# Minibinder mutations against arrestin domain-containing protein 3-like

The target is arrestin domain-containing protein 3-like from Acanthomorphata, possibly a single domain of it.

Target sequence: MPSVRKFALHYDVLNGQGTFSEGDTITGNVRLSLERPTRVMCVAVKVKGDADVQWTERAGNEDKCYSEHKRFFGFKKHLIPEKSKDTLLSEGTHRYNFRFQIPPGNLPSSFQGKHGKIVYLLEAKLSRSWKMDRKVIKELKFVSKSIPNIRPLMLSSKQFPPLEKWRLRPKANTY

Starting binder: DEEEEEEEELNRRIRRLILRLLRKAGYTDIIPEAEALLKGMNSSQLMFTLIQVVMALSSEDISDFPREFRSLFREHFRNQ

Predicted starting complex, target first:
């Protein structure tokens, strides 16, 4: 018997390009619309940054795949904290604000390549007893201020084979 | 101290692998500029630069170095 009409996640942009960088503050809200009074175990929001790298090693006549993963950061906040008993929420729309501080350290830009990706995600989760969790995920565009970008230098080479397309740039006439 | 010497050794190994990958992939004309760019980077900046280079190159260009990359990756992030 579904009581959840809508579970939505929104975040505020800081510039016209919709990007974040080291030290920025992410603000936003989670909205939960209910058709009837509903018991909720928790509502949580988290932000994380991850690198996933994969490559192939040739072993004789076969290729073997390897992968590595690193989480740069992960922060979680309970917008409705877990308690000994579920929280009863009335019918209607409930709005919860959140705020995350991105670390000031060395963080890489968002990136999608042939051999991996660097992805920053903002996730809202609704948990209820005896029900599957509801999740909403937004990908954040991240631009590093602390790590010099070697890609423009590589693109300037006159002796290279064509580089792979980069998924982080808008479609354009340049490679 | 001993930790500073170990970090400098790790940094040198990361810089060396970045440059070897660029040379193998045919970016020989930019090596002096690449060396200048890498100069002064700390281990975290170097490691993420290595990751970006690996992600940008073809499978053939990185196939000779998967164990070295993995070793540097794990050594760096174990200490972070």
């Amino acid at each position: 018997m579904p009581s959840v009409r809508k579970f939505a996640l929104h975040y505020d942009v800081l510039n016209g390009q919709g990007t974040f960088s080291e030290g920025d503050t992410i603000t936003g809200n989670v909205r939960l619309s209910l058709e009837r009074p509903t018991r909720v175990m928790c509502v949580a929001v988290k932000v994380k940054g991850d690198a996933d790298v994969q490559w192939t090693e040739r072993a004789g006549n076969e290729d073997k795949c390897y992968s590595e993963h690193k989480r740069f950061f992960g922060f979680k906040k309970h917008l409705i904290p877990e308690k000994s008993k579920d929280t009863l929420l009335s019918e209607g729309t409930h709005r919860y604000n959140f705020r995350f501080q991105i670390p000031p350290g060395n963080l890489p830009s968002s990136f999608q390549g042939k051999h991996g990706k660097i992805v920053y995600l903002l996730e809202a989760k609704l948990s209820r007893s005896w029900k599957m969790d509801r999740k909403v995920i937004k990908e954040l565009k991240f631009v590093s201020k602390s790590i010099p970008n070697i890609r423009p230098l590589m693109l300037s080479s006159k002796q290279f084979p064509p580089l792979e397309k980069w998924r982080l740039r808008p479609k354009a006439n340049t490679y | 101290d001993e930790e500073e010497e170990e970090e400098e050794e790790l940094n040198r190994r990361i810089r060396r692998l970045i440059l070897r990958l660029l040379r193998k992939a045919g970016y020989t004309d930019i090596i002096p500029e690449a060396e200048a760019l890498l100069k002064g980077m700390n281990s975290s900046q170097l490691m993420f630069t290595l990751i970006q280079v690996v992600m940008a190159l073809s499978s053939e260009d990185i196939s000779d170095f998967p164990r070295e990359f993995r070793s540097l990756f794990r050594e760096h992030f174990r200490n972070q």

All structures and effects on binding here are computed, not measured.

## Met55→Ile

Compared with the starting binder, the first incumbent, Met55→Ile produces looser predicted binding. Met55, in the binder's third helix, lies against target Phe111, Gly116, Lys117 and Ile118 and forms a backbone hydrogen bond with Lys114. The variant docks differently, with the shorter, branched isoleucine touching only target Phe111 and Ile150. The mutation is dropped.

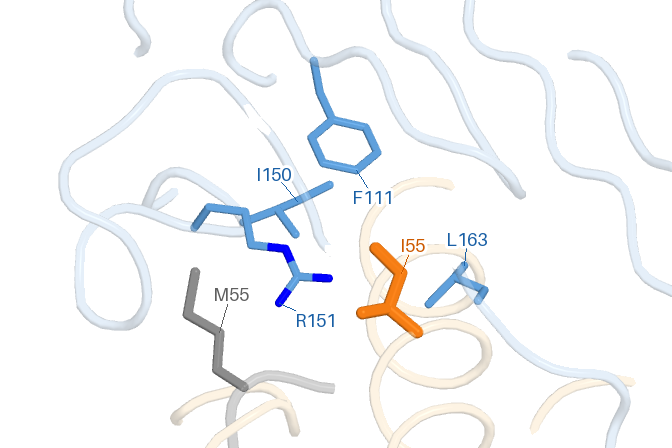
Met55→Ile near target Phe111 and Ile150, with the old binder overlaid on the new pose (old side chain gray, new orange, target residues blue). Throughout, dashed lines are the polar contacts of just the one model drawn; the text counts only contacts that most of the models share.

## Tyr27→Arg

Tyr27→Arg leaves predicted binding about as it is. The binder's loop tyrosine rests on target Met154, Ser157 and Phe160, whereas arginine hydrogen-bonds to Met154 and Ser156. Binder Asp29 also loses its hydrogen bonds to the target. Gains and losses may cancel, and the incumbent stays.

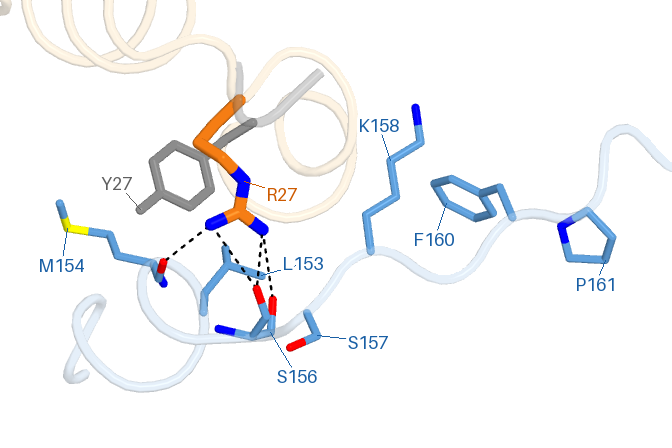
Tyr27→Arg beside target Met154, Ser156, Ser157 and Phe160.

## Tyr27→Ile/Arg70→Phe

With Tyr27→Ile/Arg70→Phe in place, modelled binding stays roughly level. The pose changes, and neither new residue holds a steady contact. Gone are the tyrosine's packing and the contacts of Arg70, in the binder's fourth helix, with target Trp55 and Glu68. The contacts do not explain why this costs so little. Neither mutation is kept.

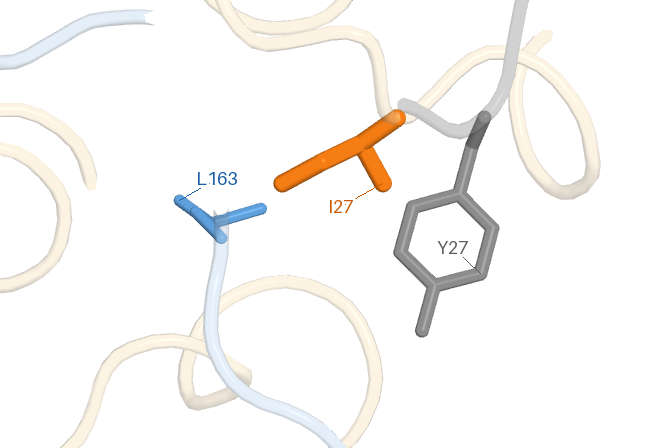
Tyr27→Ile and target Leu163, with the old binder overlaid on the new pose.

## Met55→Ile/Arg67→Asp

Met55→Ile/Arg67→Asp is predicted to enhance affinity. Ile55 now occupies the methionine's site and also reaches target Val53 and Gly113. In the fourth helix, Asp67 gives up the arginine's salt bridge to target Glu57 and finds no steady partner.

Since Met55→Ile alone scores worse, Asp67 makes the difference alongside it, perhaps by favoring a pose that seats the isoleucine. Asp67 is untested alone. This variant becomes the incumbent.

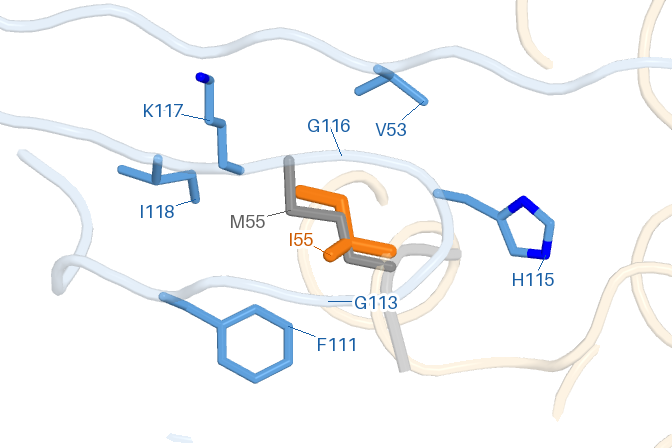
Met55→Ile among target Val53, Phe111, Gly113, Gly116, Lys117 and Ile118.

## Pro66→Gly

The Pro66→Gly variant gains predicted affinity. Proline, near the start of the binder's fourth helix, leans on target Trp55. Glycine instead makes a backbone hydrogen bond to target Glu57, as does binder Asp64, while binder Asp67 forms a salt bridge with target Lys64. A more flexible backbone plausibly lets this segment settle against the target strands. The mutation is carried forward.

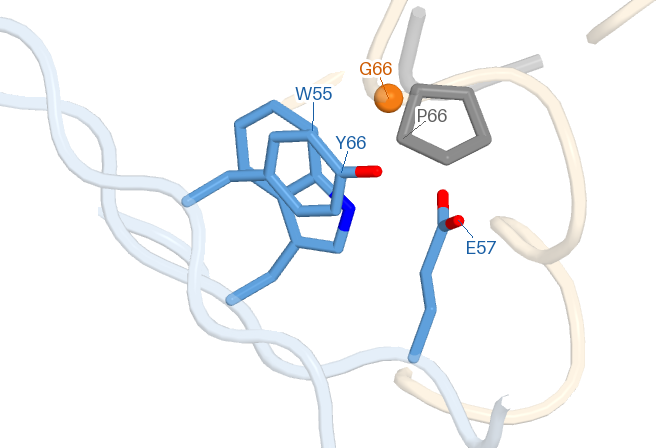
Pro66→Gly beside target Trp55, Glu57 and Tyr66.

## Asn42→Ser/Arg70→Glu

Against the incumbent, Asn42→Ser/Arg70→Glu gives about equivalent predicted binding. Binder loop position 42 only grazes target Asn106 either way. Glu70 still lies on target Tyr66 but trades one like-charge neighbor, target Lys64, for another, Glu68, which may explain the tie. The incumbent stands.

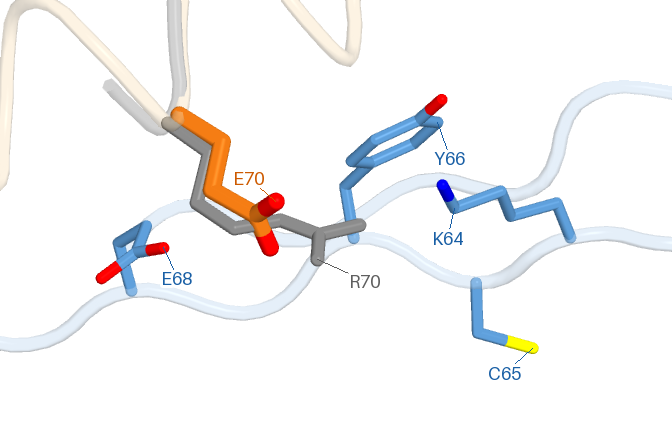
Arg70→Glu near target Lys64, Tyr66 and Glu68.

## Ile62→Leu/Phe65→His

Ile62→Leu/Phe65→His leaves computed binding essentially unchanged. Leucine covers target Trp55 and His115 from the binder loop just as isoleucine does, and position 65 merely brushes target Glu57 with either ring. Both mutations are set aside.

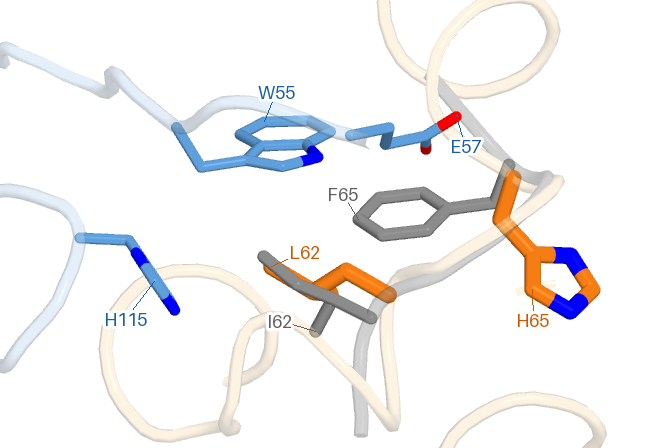
Ile62→Leu/Phe65→His near target Trp55, Glu57 and His115.

## Gly26→Ala/Arg74→Met

With Gly26→Ala/Arg74→Met, predicted binding holds about level. Binder loop position 26 remains marginal to target Ser157 and Gln159. Met74, in the fourth helix, loses the salt bridge to target Glu68, but binder Arg70 picks one up, possibly compensating. The incumbent is unchanged.

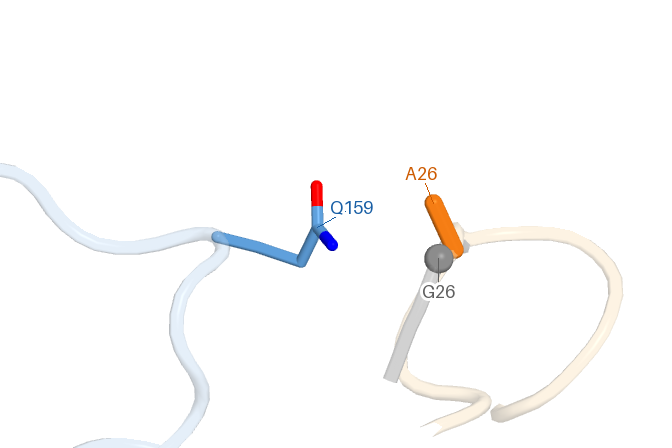
Gly26→Ala near target Gln159.

## Leu37→Val/Phe48→Tyr

Leu37→Val/Phe48→Tyr is roughly affinity-neutral in the prediction. In the second helix, the smaller valine loses target Ile150 and scarcely reaches Pro148. In the third, tyrosine preserves the ring's packing against target Phe72, Pro108 and Ile147, so the hydroxyl appears tolerated. Neither is adopted.

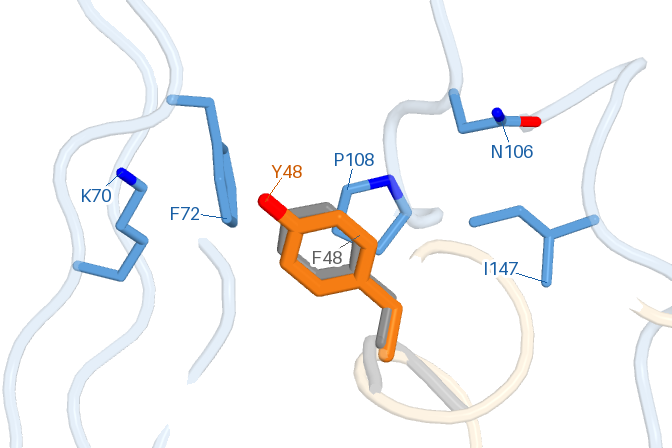
Phe48→Tyr against target Phe72, Pro108 and Ile147.

## Leu37→Lys/Phe73→Ile

The Leu37→Lys/Phe73→Ile variant loses a great deal of predicted affinity. Lys37 leaves nonpolar target Pro148 and Ile150 for Leu153. In the fourth helix, Phe73 spans target Glu68, His69 and Lys70, whereas isoleucine reaches only Glu68.

Valine's earlier tie suggests that reduced packing at 37 is affordable, so the new charge or the missing ring may be responsible. The pair cannot distinguish them and is discarded.

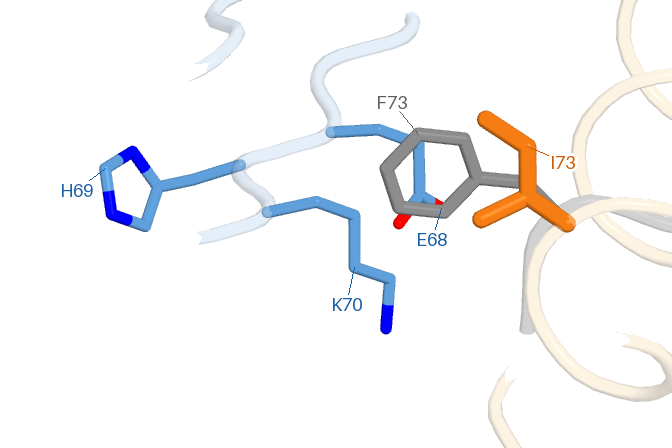
Phe73→Ile beside target Glu68, His69 and Lys70.

## Asp1→Ser

Asp1→Ser gives predicted binding comparable to the incumbent's. The binder's N-terminal residue has no lasting target contact in either form, so its charge probably matters little. Asp1 stays.

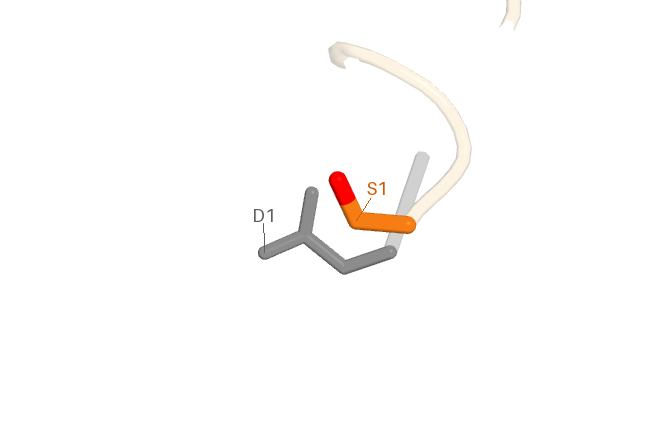
Asp1→Ser, with no target residue close enough to be drawn.

## Arg70→His/Phe73→Tyr

Arg70→His/Phe73→Tyr weakens predicted binding. His70 hydrogen-bonds to target Glu68 but loses the arginine's packing there and on Tyr66. Tyr73 hydrogen-bonds to the backbone of target His69 and Lys70 but no longer packs against His69.

Other variants tolerate changes at 70, which casts suspicion on the tyrosine, perhaps through the cost of desolvating its hydroxyl. Neither mutation is isolated, and neither is kept.

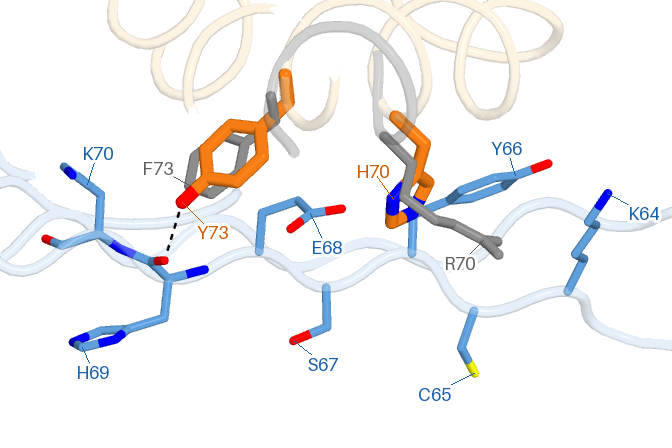
Arg70→His/Phe73→Tyr along target Tyr66, Glu68, His69 and Lys70.

## Ala34→Val

With Ala34→Val, modelled binding remains about level. The larger side chain in the second helix turns a glancing touch on target Leu153 into packing, while binder Gln45 loses a hydrogen bond to target Asn106. These small changes may offset each other, and Ala34 is retained.

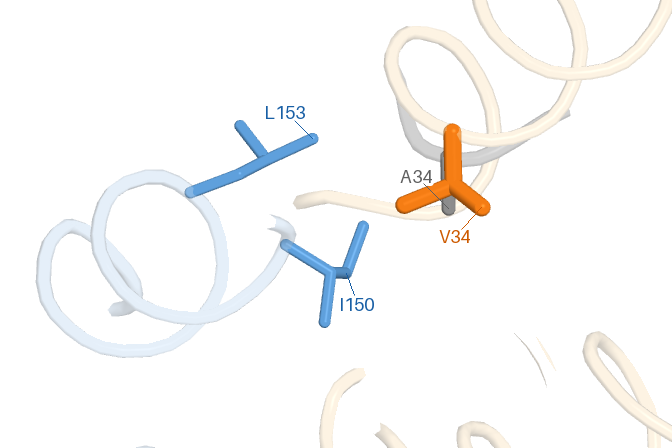
Ala34→Val near target Ile150 and Leu153.

## Gln52→Glu/Ala56→Gly

Gln52→Glu/Ala56→Gly enhances predicted affinity. Gln52, in the third helix, only skims the target, but glutamate packs against target Phe111 and Arg151 and forms a salt bridge with the latter. Gly56 gives up most of alanine's contact with Phe111. Binder Arg70 also gains a salt bridge to target Glu68 and a hydrogen bond to the Cys65 backbone.

Charge pairing at 52 is a plausible cause, though it is not separated from the glycine. Both mutations join the incumbent.

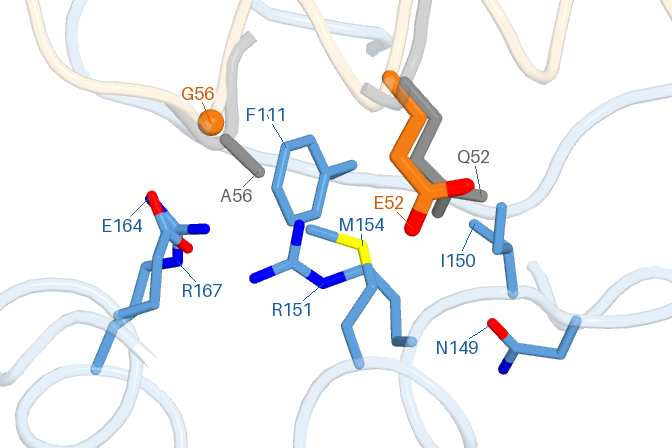
Gln52→Glu/Ala56→Gly near target Phe111, Ile150 and Arg151.

## Arg70→Lys

The Arg70→Lys variant roughly keeps its predicted affinity. Lysine hardly reaches target Glu68 and loses the arginine's contacts with Cys65 and Tyr66. Those interactions apparently contribute little, perhaps because solvent competes for the polar groups. Arg70 remains.

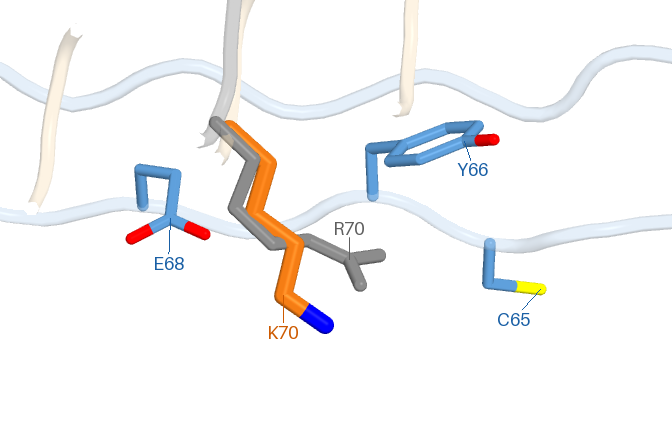
Arg70→Lys near target Cys65, Tyr66 and Glu68.

## Leu22→Phe/Ile62→Val

Leu22→Phe/Ile62→Val produces predicted binding similar to the incumbent's. Phe22, in the first helix, adds target Ile150 to the existing Met154 contact, and Val62 still covers target Trp55 and His115. Both sites seem to accept nonpolar side chains of varying size. The incumbent holds.

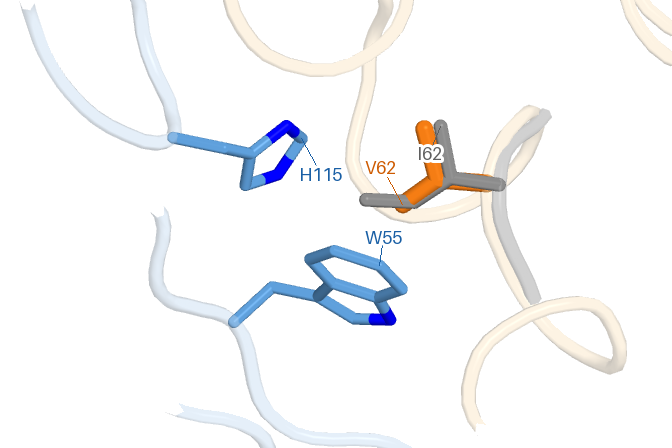
Ile62→Val against target Trp55 and His115.

## Ile51→Met/Ile55→Val

Ile51→Met/Ile55→Val sharply weakens predicted binding. Position 51, in the third helix, shifts from target Ile118 to Ala51. Valine, one carbon shorter than Ile55, loses packing on target Val53, His115 and Lys117, along with the backbone hydrogen bond to His115. An underfilled site is a plausible explanation, but either mutation could contribute. Both are dropped.

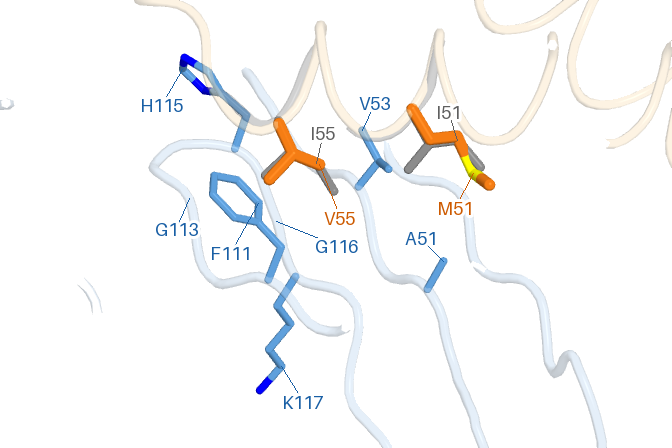
Ile51→Met/Ile55→Val among target Ala51, Val53, Phe111, His115 and Lys117.

## Final design

The best design carries Gln52→Glu/Met55→Ile/Ala56→Gly/Pro66→Gly/Arg67→Asp. Its predicted binding is far better than the starting binder's, and its interface is modelled with confidence.

Final binder: DEEEEEEEELNRRIRRLILRLLRKAGYTDIIPEAEALLKGMNSSQLMFTLIEVVIGLSSEDISDFGDEFRSLFREHFRNQ

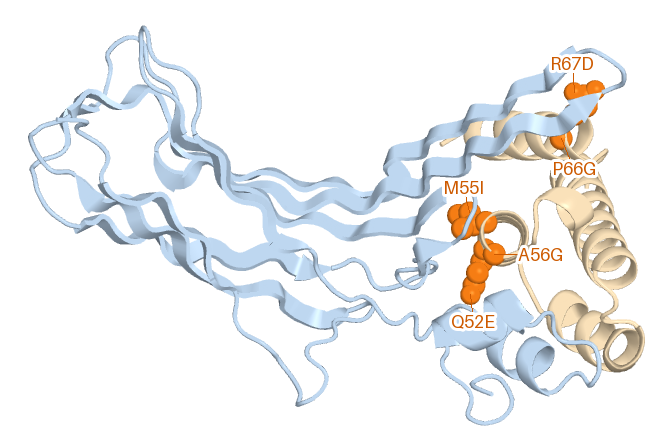
The final complex, with the target pale blue, the binder pale orange and side chains that differ from the start as orange spheres.

## What the target favors

The predictions favor a largely nonpolar third helix, with an aromatic ring at binder position 48 against target Phe72, Pro108 and Ile147, Ile51 against target Ile118, and Ile55 against target Phe111 and Gly113–Lys117. Isoleucine at 55 is favored in company with Asp67. Glu52, introduced with Gly56, complements target Arg151.

Along the target's strands, the predictions favor glycine over proline at binder position 66, Asp67 facing target Lys64, and keeping Phe73 across target Glu68–Lys70. Binder positions 22, 37 and 62 supply nonpolar contacts with some freedom in size, while 27 and 70 are more permissive than their contacts suggest.

The changes to avoid are Ile55 with Arg67 still present and three pairs whose effects remain unseparated: His70 with Tyr73 and, most strongly, Lys37 with Ile73 and Met51 with Val55.